# Mutating a minibinder against a Lactobacillus sigma factor

A tyrosine, with both an aromatic face and a hydrogen-bonding hydroxyl, stands where a hydrophobic patch meets a strongly basic helix on the target, an RNA polymerase ECF-subfamily sigma factor from Lactobacillus. All structures and binding outcomes described here were computed, and none was checked by experiment.

Target sequence: MRESEIIALFFARDEAALTSVQEDYGAYCSTIARNILADQEDVKECVNDTWLKAWETIPPNKPQSLLAYLGRITRNHAINMVRNQNRQKRAGNKYTVALDELGEAAAAADDNRELEGIGTSKLAEIINEFLEQLPKEKRIIFVRRYFYMDAVADIAASNGLTESSVKVSLMRMRRQLGRKLKEYRFI

Starting binder: MTEEDARDNLIIILAFLKFGFITKQDAKDIFDELIEEVDDQEVANSLIQEFADFLVEYEKSQQ

Modelled complex:
Amino acid sequence: MRESEIIALFFARDEAALTSVQEDYGAYCSTIARNILADQEDVKECVNDTWLKAWETIPPNKPQSLLAYLGRITRNHAINMVRNQNRQKRAGNKYTVALDELGEAAAAADDNRELEGIGTSKLAEIINEFLEQLPKEKRIIFVRRYFYMDAVADIAASNGLTESSVKVSLMRMRRQLGRKLKEYRFI
Amino acid sequence: MTEEDARDNLIIILAFLKFGFITKQDAKDIFDELIEEVDDQEVANSLIQEFADFLVEYEKSQQ
């Protein structure tokens, strides 16, 4: 179903909106929550709360990207569940999260939102290629900052680095990725 | 920092906000860090205007 049709269902207060987002974005949002939350029941709770938050906020919000809107709600809620509700954080190699999340984002992408021939799936590929080519230490810093929203201070402490060094590393990595995205005429 | 380097940085801040990887507040904080490294005031003013314009359009998309 097109994103515009789903948004219209939300505005009509038609509960089919909830069924549609679960069908079209359930795998994507579940992947985000699973990468943050250790417990499967917490993952289910987070995803269900995402649908309810969307129901409460659409209307009046009218997101241009339902994918980005739902993903942001899920990620922020999963982080809050870990930090504020004392839920278990996922152990293991969370620093490969970009591959599976970006893969699910590509599968959920709406073709009508392509930018000059570069859709969400190509964007996901570019970011994954960039992350795979980074040295492990730099990839950990990038993923913690942008996919787990860890504070620069916490990243610095965990890696035996200064906050200034972490900020400089992130800035250089953003520059490198930005150059790569410009080659594909994104943004 | 050169203008090209700064714009390459900004593109990522904007893309990550649009794609939902960071919040608006995260984008503002990261943008403030970027601007601290831009020496040329004309470049900084241009980046500030571009970021502000993007945020206006982003807010409309969230309404």

The 63-residue binder had three helices. Its first helix presented hydrophobic side chains to the patch beside that tyrosine, Y146, and polar or acidic ones to the target's R174, R175, R179 and K182. Each candidate was made from, and compared with, the parent sequence, meaning the best design up to that point.

1. The first candidate was F16D+E37M. In helix 1, F16 had rested against the target's I127, F142, Y146 and L177, while E37 in helix 2 had touched target M171. The modelled interaction became much weaker, and the parent sequence was kept. No reliable bound arrangement emerged. A likely cause was the cost of placing a small, charged side chain among hydrophobic ones, although E37M could have contributed.

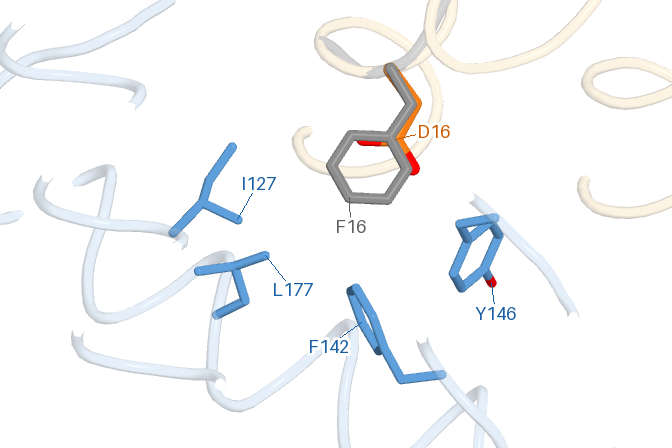
F16D is shown with the old side chain in gray, the new one in orange, and target residues I127, F142, Y146 and L177 in blue. The close-ups each come from a single predicted structure, whose polar contacts are dashed; the discussion ignores those that don't recur across predictions.

2. F16Y+Q63F added a hydroxyl to the same ring and replaced the terminal Q63, which had grazed the target's P60, N61 and K62. This candidate was predicted to bind far worse and was discarded. Its position on the target was uncertain. Unless Q63F was responsible, aromatic character alone was insufficient at position 16, perhaps because the hydroxyl lacked room or a partner.

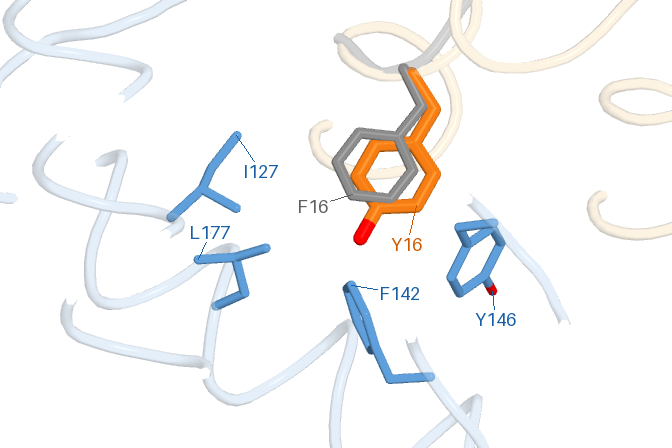
F16Y is shown among target residues I127, F142, Y146 and L177.

3. N9E+A15V altered helix 1, where N9 had hydrogen-bonded to target R174 and the backbone of M171, and A15 had touched target F186. The candidate came out ahead in the prediction and became the parent sequence. E9 formed salt bridges with R174 and R175, and V15 reached the target's L123, L181 and I187 as well as F186, although binder E37 left M171. Charge pairing and fuller hydrophobic packing were both plausible sources of the gain.

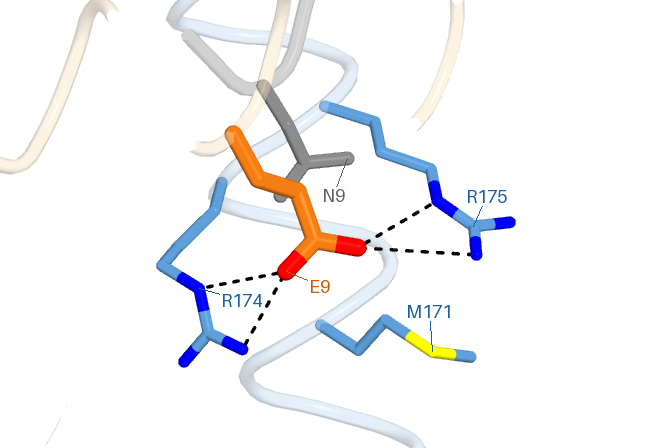
N9E is shown beside target residues M171, R174 and R175.

4. D5Y+E33M replaced two acids. D5 in helix 1 had formed salt bridges with target R175 and R179, and E33 in helix 2 with target R145. The calculation strongly disfavored the pair, and neither mutation was retained. No dependable complex was obtained. Neutral side chains cannot form salt bridges, so the binder probably needed at least one of these charges against so basic a surface.

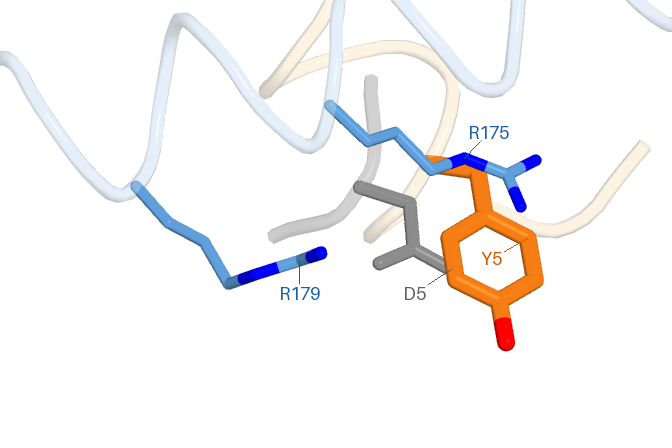
D5Y is shown with target residues R175 and R179.

5. In V15M+Q63T, methionine replaced the valine lying among target L123, L181, F186 and I187, and threonine replaced a glutamine that only brushed the target. Predicted binding diminished, so the parent sequence stood. Of the valine's partners, M15 kept only L181, and the binder's D8, E9 and I11 also lost packing along the basic helix. The long, flexible methionine seemed to fit less snugly than the compact valine.

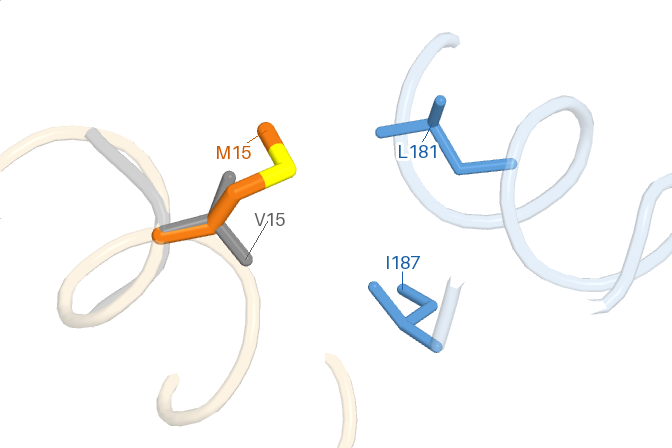
V15M is shown near target residues L181 and I187.

6. E9D+S61T shortened the acid that had lain against target M171 and paired with R174 and R175; S61, in helix 3, had no stable contact. The candidate came out behind in the prediction and was dropped. D9 kept the R174 salt bridge and hydrogen-bonded to the R175 backbone, but lost the glutamate's packing, while T61 only skimmed target K62. Reduced reach at position 9 was the likelier explanation.

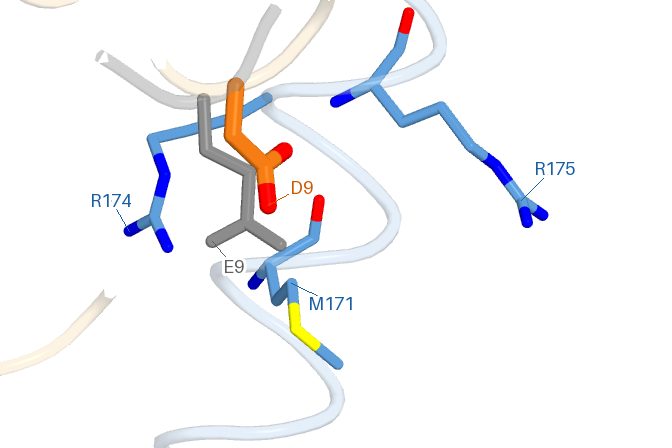
E9D is shown beside target residues M171, R174 and R175.

7. E9Y+Y58Q exchanged the same glutamate for an aromatic residue and removed a helix 3 tyrosine that had leaned on target R72. Predicted binding was about the same, and the parent sequence was retained. Y9 lay against R174 and hydrogen-bonded to target Y146, and binder F16 gained target F147, while D5, D8 and I12 each lost some packing. The new contacts may have offset the losses, suggesting that position 9 did not strictly require a negative charge.

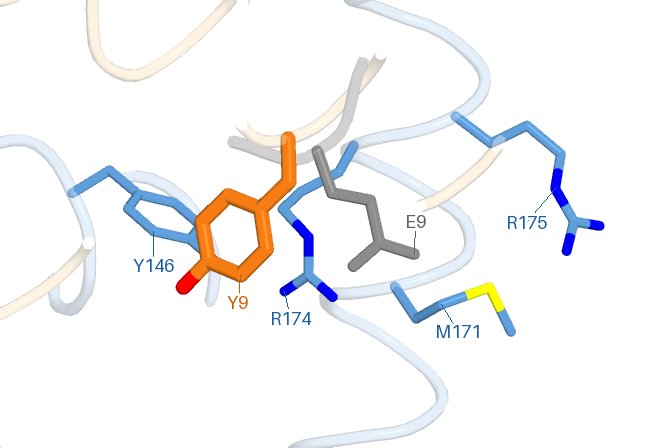
E9Y is shown with target residues Y146, M171, R174 and R175.

8. I11L+I30L converted two isoleucines to their isomer. I11 in helix 1 had touched target K182, and I30 in helix 2 had touched target Y146 and R174. The modelled interaction grew much stronger, and both mutations were carried forward. The binder shifted, with L11 settling against the target's G178, L181, K182 and I187, and L30 against Y146 and M149. Binder E4 now paired with R175, and D5 switched from R175 to R174. Leucine favors helices and branches farther from the backbone, which may have helped at either position, for example by filling the space above G178.

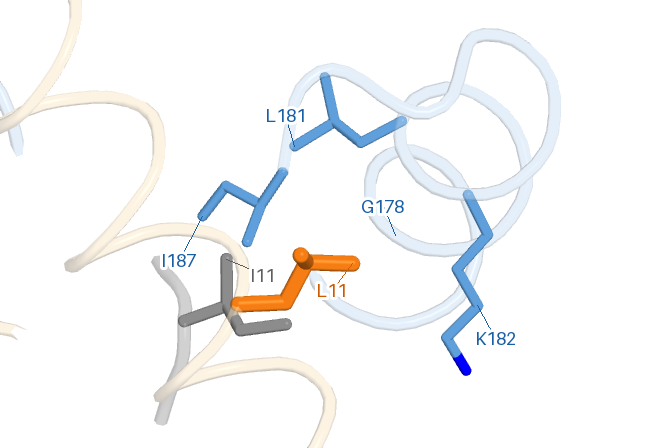
I11L is shown with target residues G178, L181, K182 and I187.

9. I12L+K18A applied the same exchange to I12, which had contacted target R174 and L177, and truncated a helix 1 lysine that had hydrogen-bonded to the backbone of target F186. The candidate was predicted to bind much worse and was set aside. L12 kept the same partners, but the binder moved, breaking its D5 salt bridge to R174 and its E9 hydrogen bond to Y146, and bringing its R7 near target R72. Either the missing lysine anchor or the altered branching could have prompted the move.

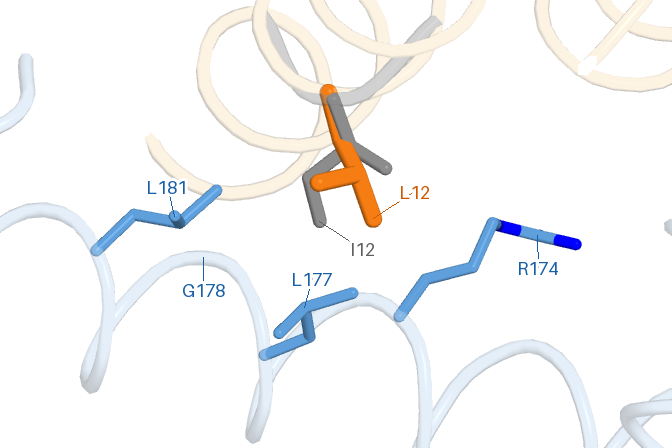
I12L is shown with target residues R174, L177, G178 and L181.

10. V15F+F16M changed adjacent residues in helix 1. V15 had contacted target L123, L181, F186 and I187, and F16 had contacted target I127, F142, Y146, F147 and L177. The pair fell far behind in the prediction and was not kept. In a shifted complex, F15 lost I187, M16 retained only Y146 and F147, and binder K18 lost its hydrogen bond. Excess bulk at position 15 and incomplete filling at position 16 were both plausible causes.

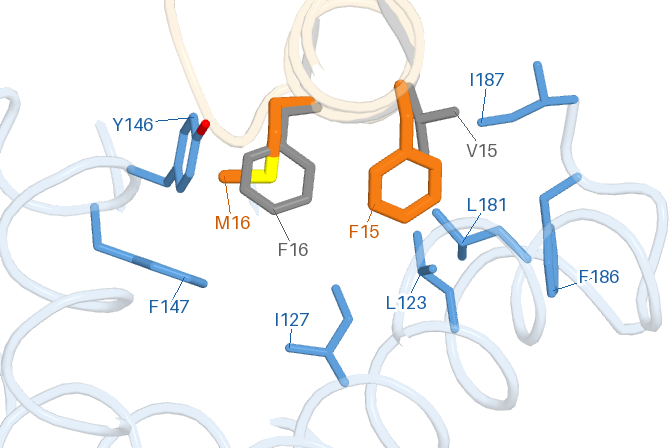
V15F+F16M is shown with target residues L123, I127, Y146, F147, L181, F186 and I187.

11. D5E+E9R altered two acids that had shared target R174; D5 had also touched target M171, and E9 had hydrogen-bonded to Y146. The mutations were predicted to diminish binding greatly, and the parent sequence remained. R9 lay close to the like-charged R174, E5 paired with R175, and the displaced binder lost its E4 salt bridge. Repulsion between the arginines was the simplest explanation, though the longer acid at position 5 may also have mattered.

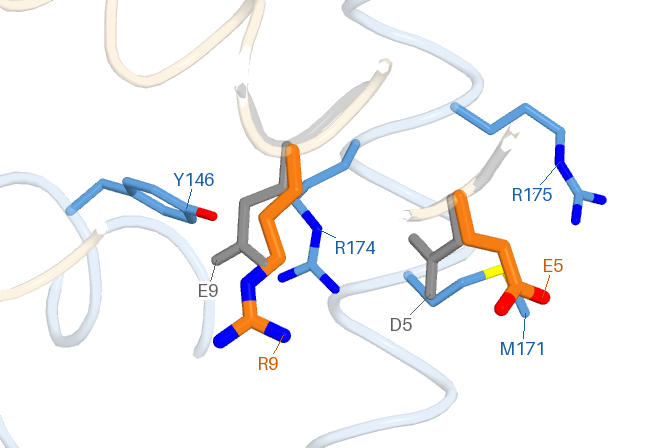
D5E+E9R is shown with target residues Y146, M171, R174 and R175.

12. L14M+F21Y changed L14 in helix 1, which had touched target I187, and F21 in the following loop, which had rested on target L123, A124 and I127. The calculation favored this candidate, making it the parent sequence. M14 still touched I187, whereas Y21 traded A124 for target F147, and binder F19 lost target G119. The new aromatic contact may have helped, but its effect could not be separated from that of L14M.

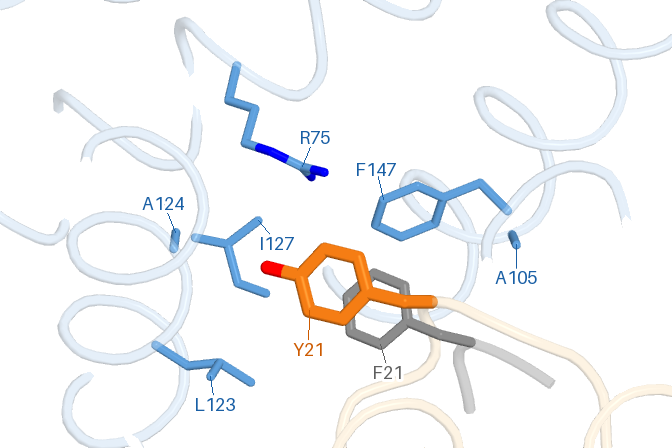
F21Y is shown with target residues R75, A105, L123, A124, I127 and F147.

13. K24E+L34A replaced two helix 2 residues that had no lasting contact with the target. The pair was predicted to boost binding and joined the parent sequence. Neither new residue engaged the target, although binder I12 gained target Y146 and binder K18 gained target I187. Direct contacts did not explain the result; a more negative charge or a small adjustment between the helices might have acted indirectly.

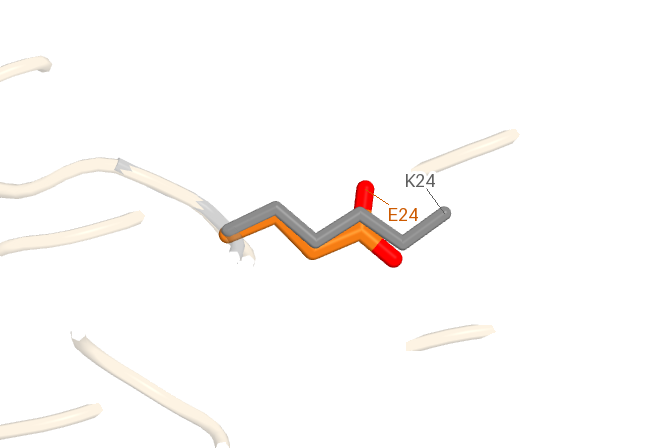
K24E is shown with no target residue close enough to draw.

14. V38T+S61E changed a loop valine and a helix 3 serine, neither in steady contact with the target. The modelled interaction was essentially unchanged, and the mutations were not adopted. T38 and E61 also stayed clear of the interface, which probably explained why the added polarity mattered little.

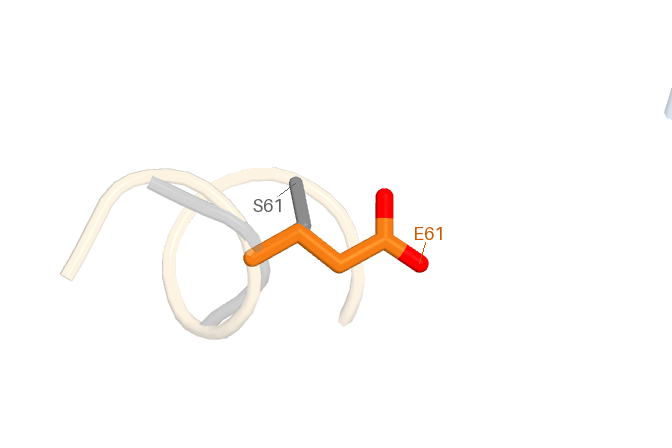
S61E is shown with no target residue within drawing distance.

15. F16K+Y21L replaced two rings, the first seated in the hydrophobic patch and the second lying against target A106, L123, I127 and F147. The candidate was predicted to bind far worse and was abandoned. It could not be placed reliably on the target. Burying a lysine charge was probably costly, and losing the loop's aromatic surface may have added to the penalty.

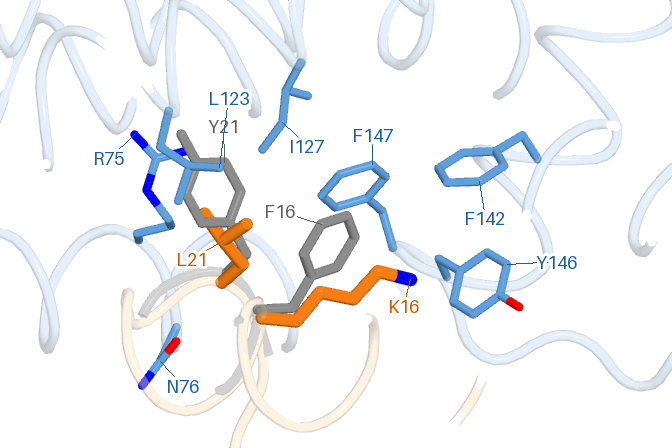
F16K+Y21L is shown with target residues R75, N76, L123, I127, F142, Y146 and F147.

16. V38T+V56E combined the loop threonine with an acid in helix 3, replacing valines that had made no persistent target contact. The candidate came out roughly level in the prediction, leaving the parent sequence in place. Neither new residue acquired a partner on the target, so these positions appeared tolerant of polar side chains.

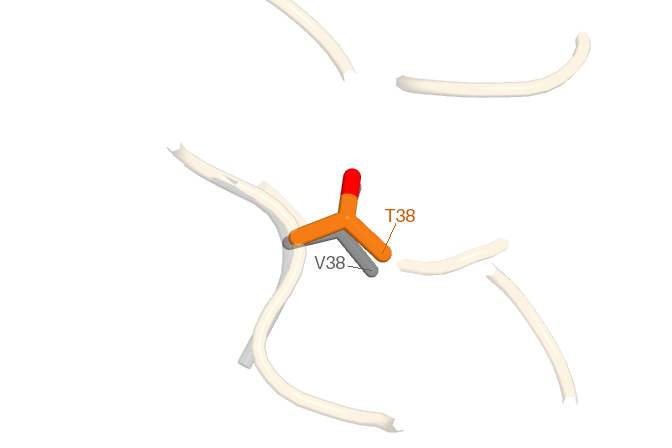
V38T is shown with no target residue near enough to include.

17. F16P+F19Y changed the ring in the hydrophobic patch and another, one helical turn along, that had touched target T120, L123 and F186. The calculation heavily disfavored the pair, and it was rejected. No trustworthy binding geometry was found. Proline removed the aromatic surface and, lacking a backbone amide hydrogen, probably distorted helix 1; the effect of F19Y alone remained unknown.

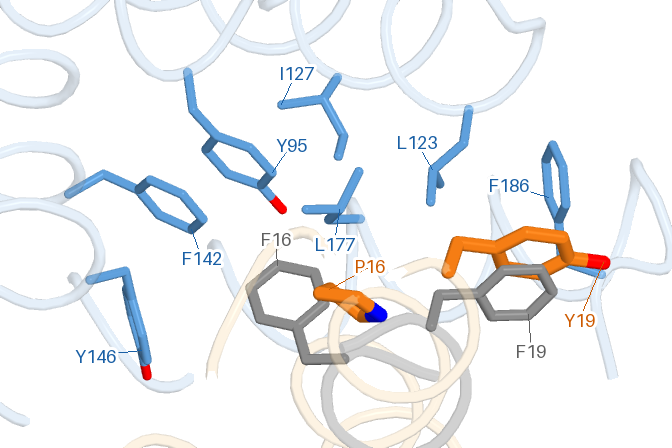
F16P+F19Y is shown with target residues Y95, L123, I127, F142, Y146, L177 and F186.

The best design was candidate 13, which carried N9E+I11L+L14M+A15V+F21Y+K24E+I30L+L34A. It was predicted to bind far better than the starting binder, and its interface was modelled with confidence.

Final binder: MTEEDARDELLIIMVFLKFGYITEQDAKDLFDEAIEEVDDQEVANSLIQEFADFLVEYEKSQQ

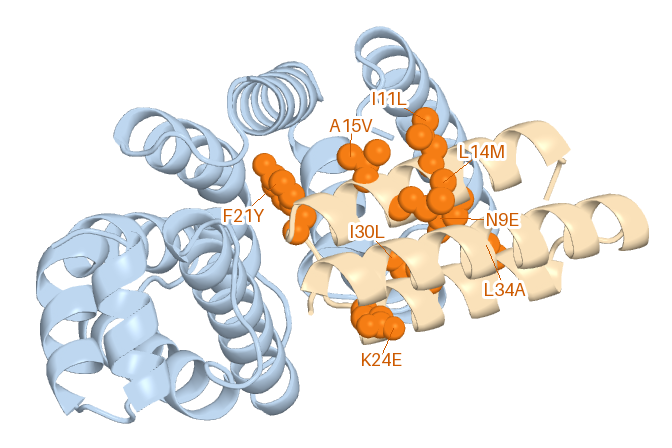
The final complex is shown with the target in pale blue, the binder in pale orange, and side chains that differ from the start as orange spheres.

Against this target, the predictions favored a first helix with a closely fitted hydrophobic face. Phenylalanine at binder position 16 covered the target's I127, F142, Y146, F147 and L177, and a compact valine at 15 fitted among target L123, L181, F186 and I187. Leucine at 11 lay over target G178, with isoleucine at 12 beside it. The binder's M14, F19, Y21 and L30 extended this surface, while its K18 hydrogen-bonded to the backbone of target F186.

The favored design also bordered that face with acids. Binder E4, D5 and D8 paired with the basic helix bearing R174, R175 and K182, and binder E33 and E37 paired with target R145 and K167. Position 9 suited a side chain long enough to lie along R174 and reach Y146, such as glutamate or tyrosine.

The predictions argued against replacing F16, enlarging V15, placing aspartate or arginine at position 9, neutralizing D5 and E33 together, or combining I12L with K18A. Because every mutation came with a partner, these preferences were inferences. The best supported was for phenylalanine at position 16, since every candidate without it was predicted to bind far worse.